Q: The target is primosomal replication protein N, from bacteria: MNKLQIDGEITFEDQIRHTPSGLVVQRFKIKHKSLQEEANSKKQVGIEVEAIFINRDIRKEIQVGKKGLFMGFMDKKSYKSTQLIFHVTEIKF

The starting design is a 65-residue minibinder: SMEARAQRLYGVLVAALDSGKLSGEREYRARSSLFQLEEFAAQGPAADKEELQMLMDDVERRFAS

The two are predicted to dock like this:
């Protein structure tokens, strides 16, 4: 199972790309902060996740400053890469 | 050739997406694979051939039976 769910705020959006096959590709960054519990200790978590949304239509709510719940899966940027990208399949704003 | 294989798999992905039979994560993976094939095509001769080969193998396994 490779399913990820994170809430956060969009802090960056790249230029929207349209592909020859009619896909719309939106790249953005999600900033997440939370207080988590690990081994009966509280830990402040602050991360920024690189994300991509690939659909037939523009998701207009993907804008800097918007907060949401992002769901999807984690993958490498390429088969040889050690860098990760969050493929967002569903967003609740 | 790699180009011929890529064109065939592009067609397979387009047909799969147009069929209306894909949904959920499988539909998204088809879109993502199609996007990646388009990115490699745009790179032309500069494309990393090993990366393209691995992508095509994955697409073939998932969508071409």
């Amino acid at each position: 199972m490779n399913k990820l769910q994170i809430d956060g705020e969009i802090t960056f959006e790249d230029q929207i790309r349209h592909t020859p096959s009619g896909l719309v590709v939106q790249r953005f960054k999600i900033k997440h902060k939370s207080l988590q519990e690990e081994a009966n200790s509280k830990k402040q978590v602050g991360i920024e996740v690189e994300a991509i949304f690939i659909n037939r239509d523009i998701r207009k709510e993907i804008q800097v400053g918007k907060k949401g719940l992002f769901m999807g899966f984690m993958d490498k940027k390429s088969y040889k890469s050690t860098q990760l990208i969050f493929h967002v399949t569903e967003i609740k704003f | 050739s790699m180009e011929a294989r890529a064109q065939r798999l592009y067609g397979v992905l387009v047909a799969a997406l147009d069929s209306g039979k894909l949904s959920g994560e499988r539909e998204y993976r088809a879109r993502s694979s199609l996007f990646q094939l388009e990115e490699f095509a745009a790179q032309g001769p500069a494309a990393d051939k090993e990366e393209l080969q691995m992508l095509m193998d994955d697409v073939e396994r998932r969508f071409a039976s």

How does it sit?

A: Every structure and binding outcome here is a computed prediction, not a measurement. The binder's second helix lies across the target's strands. Its Tyr28 and Arg29 meet target Phe73, while Phe35 covers target Thr19, Val25 and Ile54. The third helix contacts the target loop spanning Ser78 to Lys80.

Q: Is the first trial, E27K with Y28Q, an improvement or a regression?

A: Neither; predicted binding is on par, so the start remains the running best. Binder position 27 makes no lasting contact either way. Gln28 gives up tyrosine's hydrogen bonds to the backbone of target Ile52 and Ile54 but gains one to that of Val88. This and new contacts elsewhere may compensate.

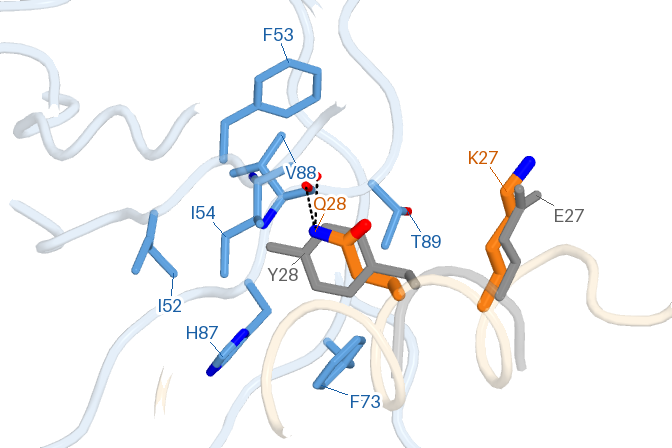
Y28Q and E27K, with old side chains gray, new ones orange, and target residues including Ile54, Phe73 and Val88 blue. Throughout, dashed lines are the polar contacts of just the one model drawn; the description keeps to bonds found in a majority of the models.

Q: Is it true that R5Y, Y28Q and S32A together bind more poorly?

A: No, predicted binding is stronger, and all three carry forward. The contacts don't explain why: binder position 5 stays off the target, position 32 still grazes target Ile54 and His87, and Gln28 touches only target Thr89.

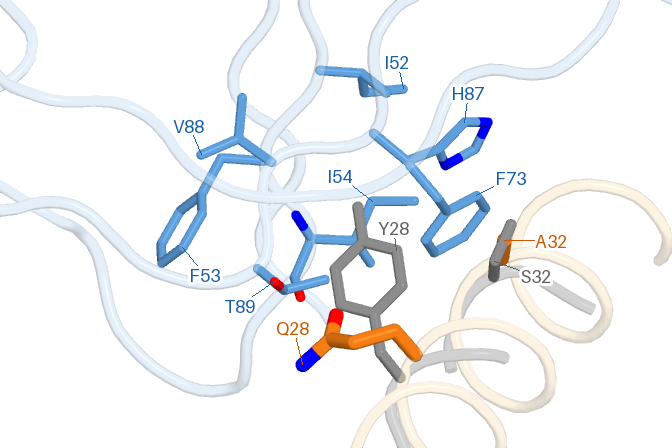
Y28Q and S32A with target Ile54, His87 and Thr89.

Q: Does R29F with E50W improve binding?

A: No, predicted binding is far worse. Binder Arg29 rests against target Phe73, and Glu50 forms a salt bridge with target Lys80. The variant has no reliable placement. Losing the charge pair may contribute, but neither replacement is isolated.

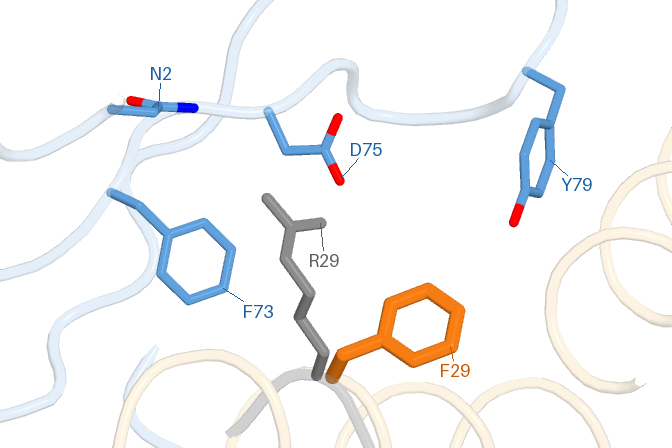
R29F overlaid on the earlier pose, with target Phe73, Asp75 and Tyr79.

Q: Does E3R with K21E weaken binding?

A: No, predicted binding looks unaffected, and the running best stays. Neither binder position, 3 in the first helix or 21 in a loop, holds a target contact before or after.

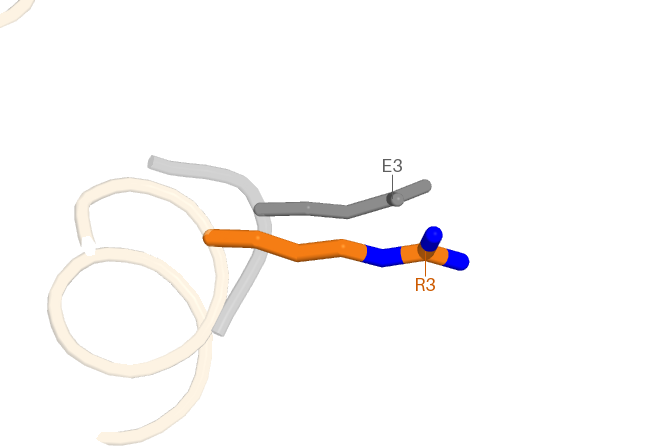
E3R, with no target residue close enough to draw.

Q: Suppose I introduce E25Y. What happens?

A: Predicted binding decreases. This second-helix position touches target Phe73 with either side chain, but binder Phe35 loses contact with target Thr19. The bulkier ring may shift the helix.

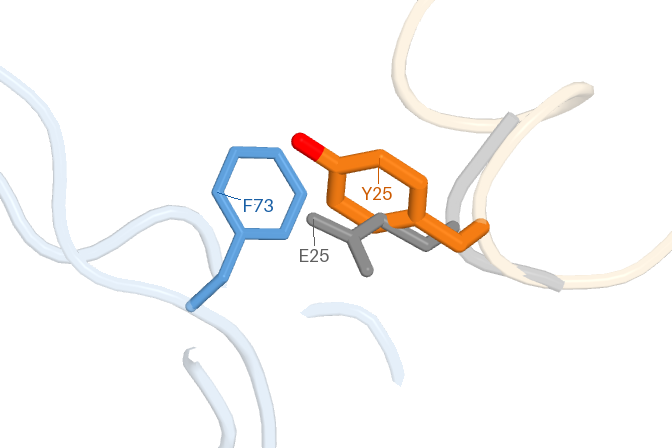
E25Y with target Phe73.

Q: Is K21E alone an improvement or a regression?

A: A large predicted regression, leaving the binder's placement uncertain. Binder Lys21 has no stable target contact to lose, and the same charge reversal is tolerated alongside E3R, so the cause is unclear.

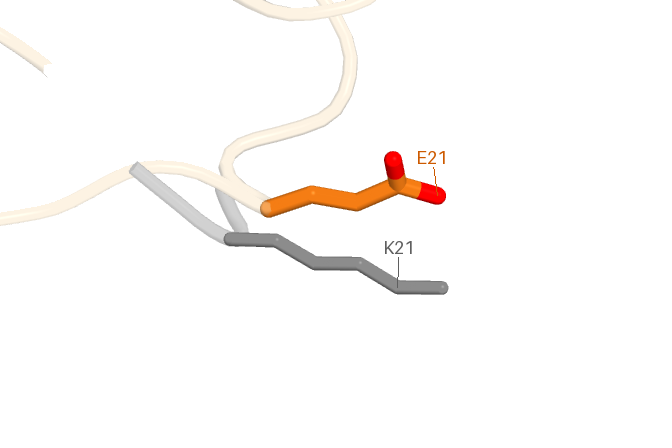
K21E overlaid on the earlier pose, with no target residue nearby.

Q: Would E3R alone bind more poorly than the running best?

A: No, predicted binding is comparable, and the replacement is not kept. Neither glutamate nor arginine at binder position 3 engages the target.

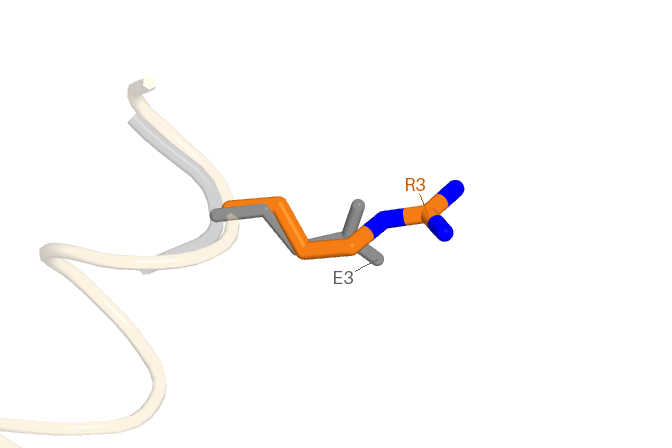
E3R, with no target residue nearby.

Q: Does Q28R improve binding?

A: No, it makes predicted binding much worse. Binder Gln28 touches target Thr89, whereas Arg28 finds no lasting partner and the binder sits differently. A long, charged side chain may suit this partly hydrophobic patch poorly.

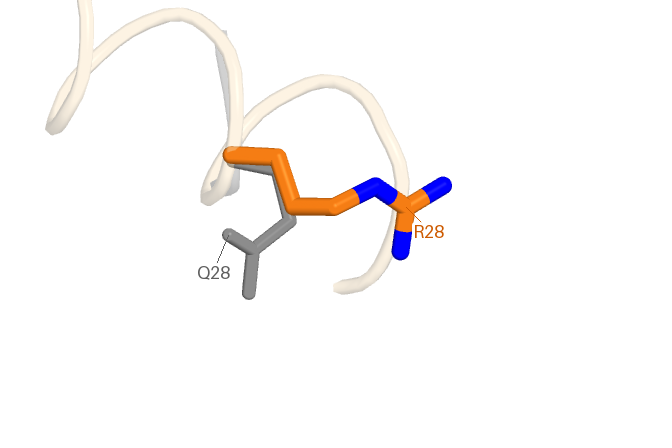
Q28R, with the old binder overlaid on the new pose and no target residue nearby.

Q: Does D48Y weaken binding?

A: Yes, sharply in the prediction. Asp48, in a binder loop, forms a salt bridge with target Lys80. Neutral tyrosine cannot, which may be why the variant finds no settled pose.

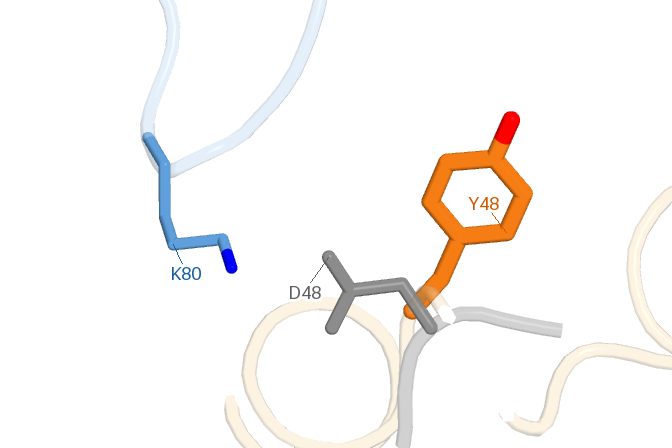
D48Y overlaid on the earlier pose, with target Lys80.

Q: What happens if I introduce R29W, L34H and E50S?

A: Predicted binding falls steeply, and the pose becomes unreliable. The original residues serve three target patches: Arg29 meets Phe73, Leu34 meets Ser21 and Leu23, and Glu50 pairs with Lys80. Added bulk, added polarity or lost charge could each matter.

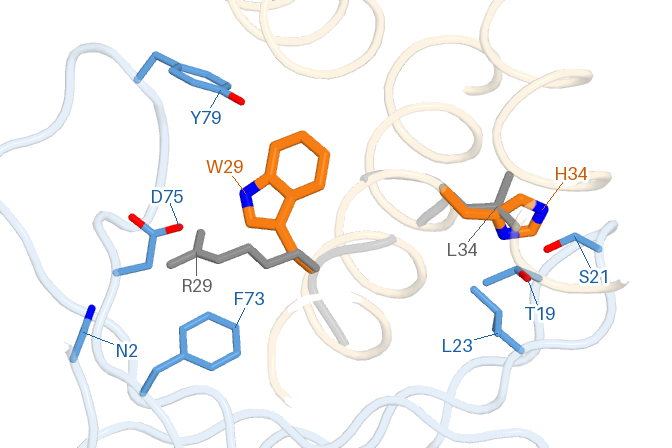
L34H and R29W overlaid on the earlier pose, with target Ser21, Leu23 and Phe73.

Q: Is R29Y with E38W an improvement or a regression?

A: A large predicted regression, with no dependable placement. Binder Arg29 lies against target Phe73, while Glu38 hydrogen-bonds to target Thr19 and Ser21, including the serine's backbone. Tryptophan cannot accept those bonds as a carboxylate does, though either replacement could be responsible.

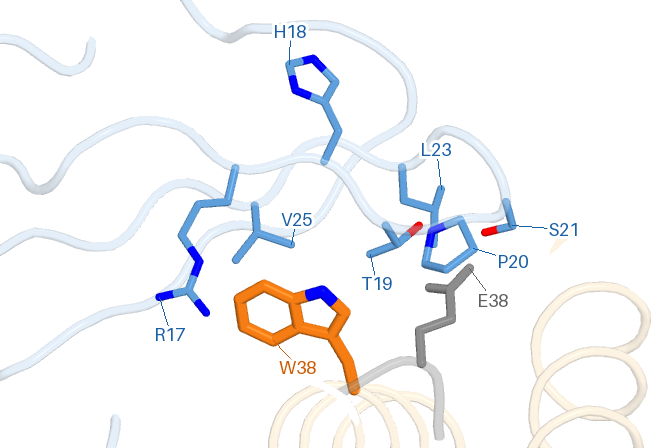
E38W with target Thr19, Pro20 and Ser21.

Q: Is it true that V14I binds more poorly?

A: No, it is predicted to bind more strongly and becomes the running best. Val14, in the binder's first helix, has no persistent target contact, while Ile14 just brushes target Ser21. The extra carbon may improve packing at the interface edge, though so light a touch is thin evidence.

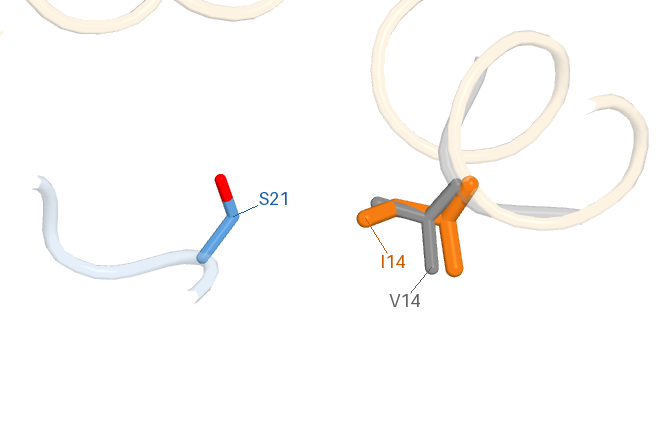
V14I with target Ser21.

Q: Do E39Q, M54Q and L55M improve binding?

A: No, predicted binding is far worse. Binder Glu39 forms a salt bridge with target Arg17, and Met54 and Leu55 lie against target Tyr79. The variant cannot be placed reliably, perhaps because it both removes a charge and makes a hydrophobic contact polar.

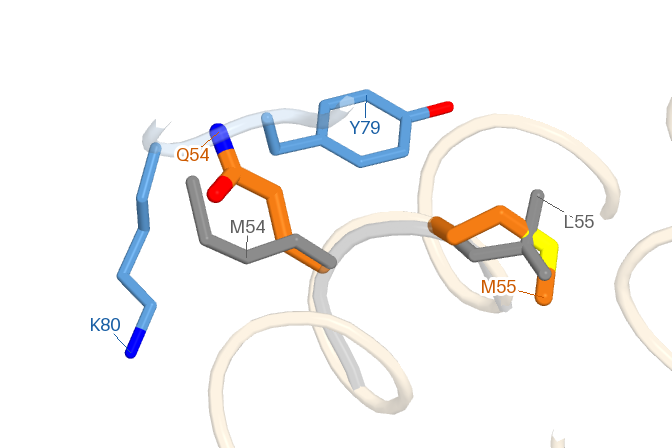
M54Q and L55M overlaid on the earlier pose, with target Tyr79 and Lys80.

Q: Does E51A weaken binding?

A: Yes, the predicted loss is large. Glu51, in the binder's third helix, hydrogen-bonds to target Ser78 and the backbone of Tyr79 and Lys80. Alanine's methyl group can make none of these bonds, and no clear pose remains, suggesting that glutamate anchors the binder to this loop.

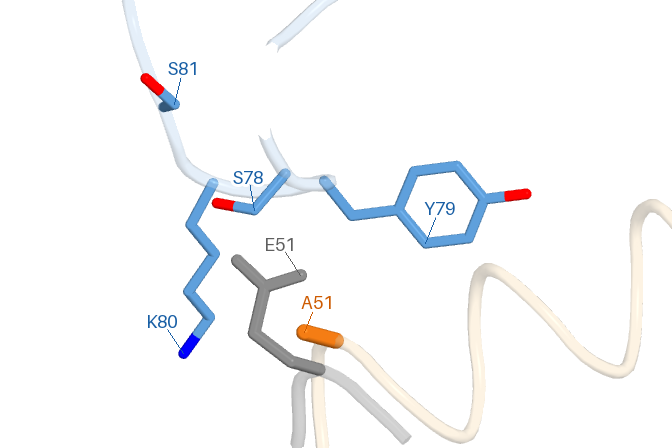
E51A with target Ser78, Tyr79 and Lys80.

Q: Suppose I introduce Y5Q and Q28Y. What happens?

A: Predicted binding increases, and both carry forward. Binder position 5 remains off the target. Gln28 touches only target Phe73 and Thr89; Tyr28 adds packing against Ile54, His87 and Val88, plus hydrogen bonds to His87 and the backbone of Ile52 and Ile54. That plausibly outweighs contacts lost elsewhere with target Asn55 and Tyr79, though Q28Y is not isolated.

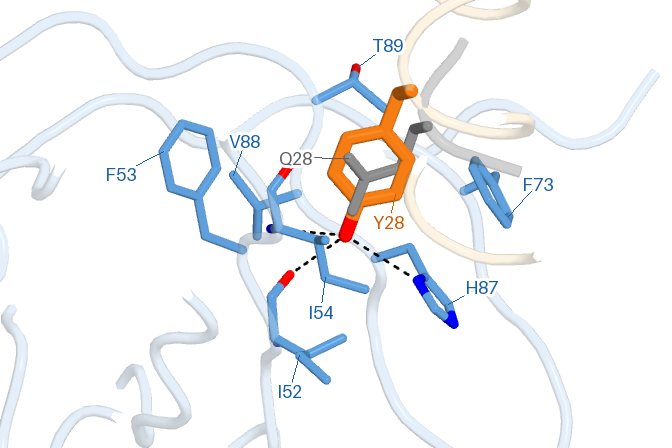
Q28Y with target Ile52, Ile54, Phe73 and His87.

Q: Is Y28Q with R31A an improvement or a regression?

A: A large predicted regression. Binder Gln28 loses tyrosine's hydrogen bonds and much of its packing. Ala31 still touches target Leu23 and Ile54, but lacks arginine's contact with Asn55 and its bond to the Ile54 backbone. Since earlier trials tolerate Gln28, losing both links to that backbone may be the problem.

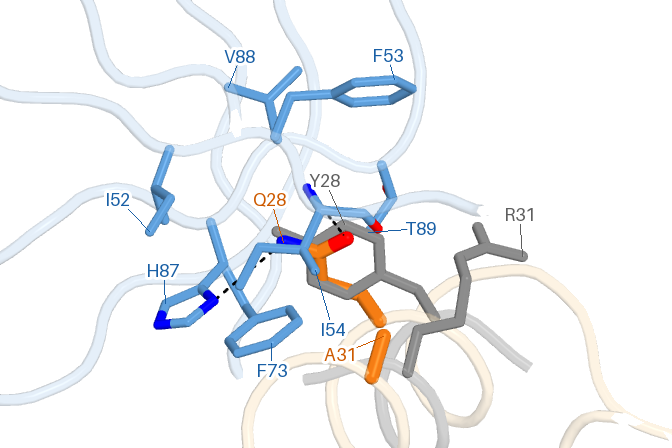
Y28Q and R31A with target Ile52, Ile54, Phe73 and Thr89.

Q: Would A32V, F35L and E38T together bind more poorly?

A: Yes, far more poorly in the prediction, with no trustworthy pose. Binder Ala32 skims target Ile54 and His87, where valine might crowd. Leucine offers less surface than Phe35 to target Thr19, Val25 and Ile54, and threonine may be too short for Glu38's bonds to target Thr19 and Ser21. Their effects cannot be separated.

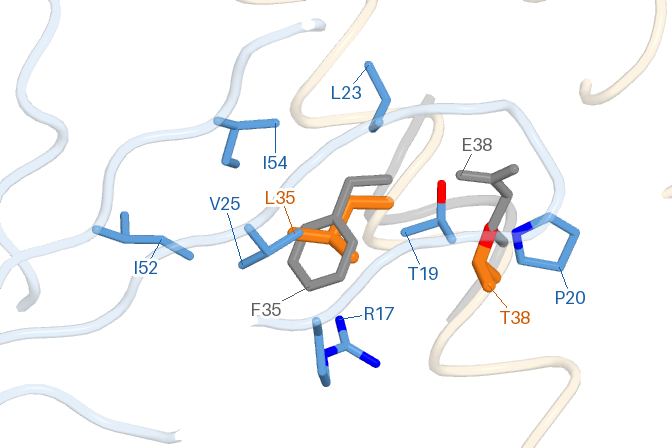
F35L and E38T with target Thr19, Val25 and Ile54.

Q: Which design is best overall?

A: The one with R5Q, V14I and S32A relative to the start, and Tyr28 restored. It is predicted to bind far better than the start, with a confidently modelled interface: SMEAQAQRLYGVLIAALDSGKLSGEREYRARASLFQLEEFAAQGPAADKEELQMLMDDVERRFAS

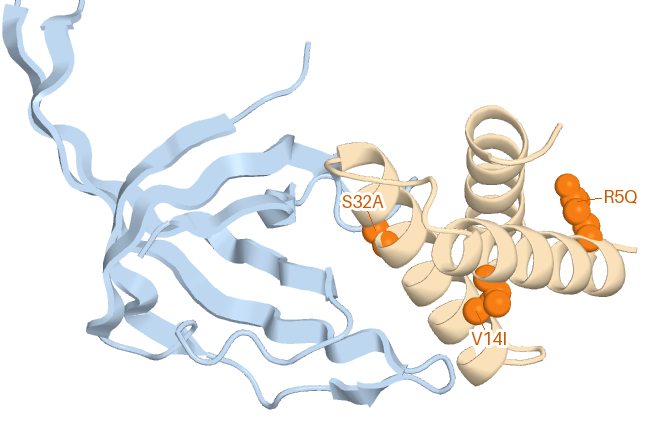
The final complex, with the target pale blue, the binder pale orange, and side chains that differ from the start as orange spheres.

Q: What does this target want from a binder?

A: On the binder's second helix, the predictions favor tyrosine at 28, combining ring packing with backbone hydrogen bonds, although glutamine can be tolerated. They favor keeping Arg29, Arg31, Leu34 and Phe35 against the target's strands, Glu38 at target Thr19 and Ser21, and Glu39 at target Arg17, though that evidence comes from combined replacements. Isoleucine is preferred to valine at binder position 14.

At the target's Ser78 to Lys80 loop, single replacements support the acidic binder residues Asp48 and Glu51, while combined ones support Glu50 and hydrophobic Met54. The predictions disfavor removing those acids, placing arginine at 28 or tyrosine at 25, and introducing K21E alone.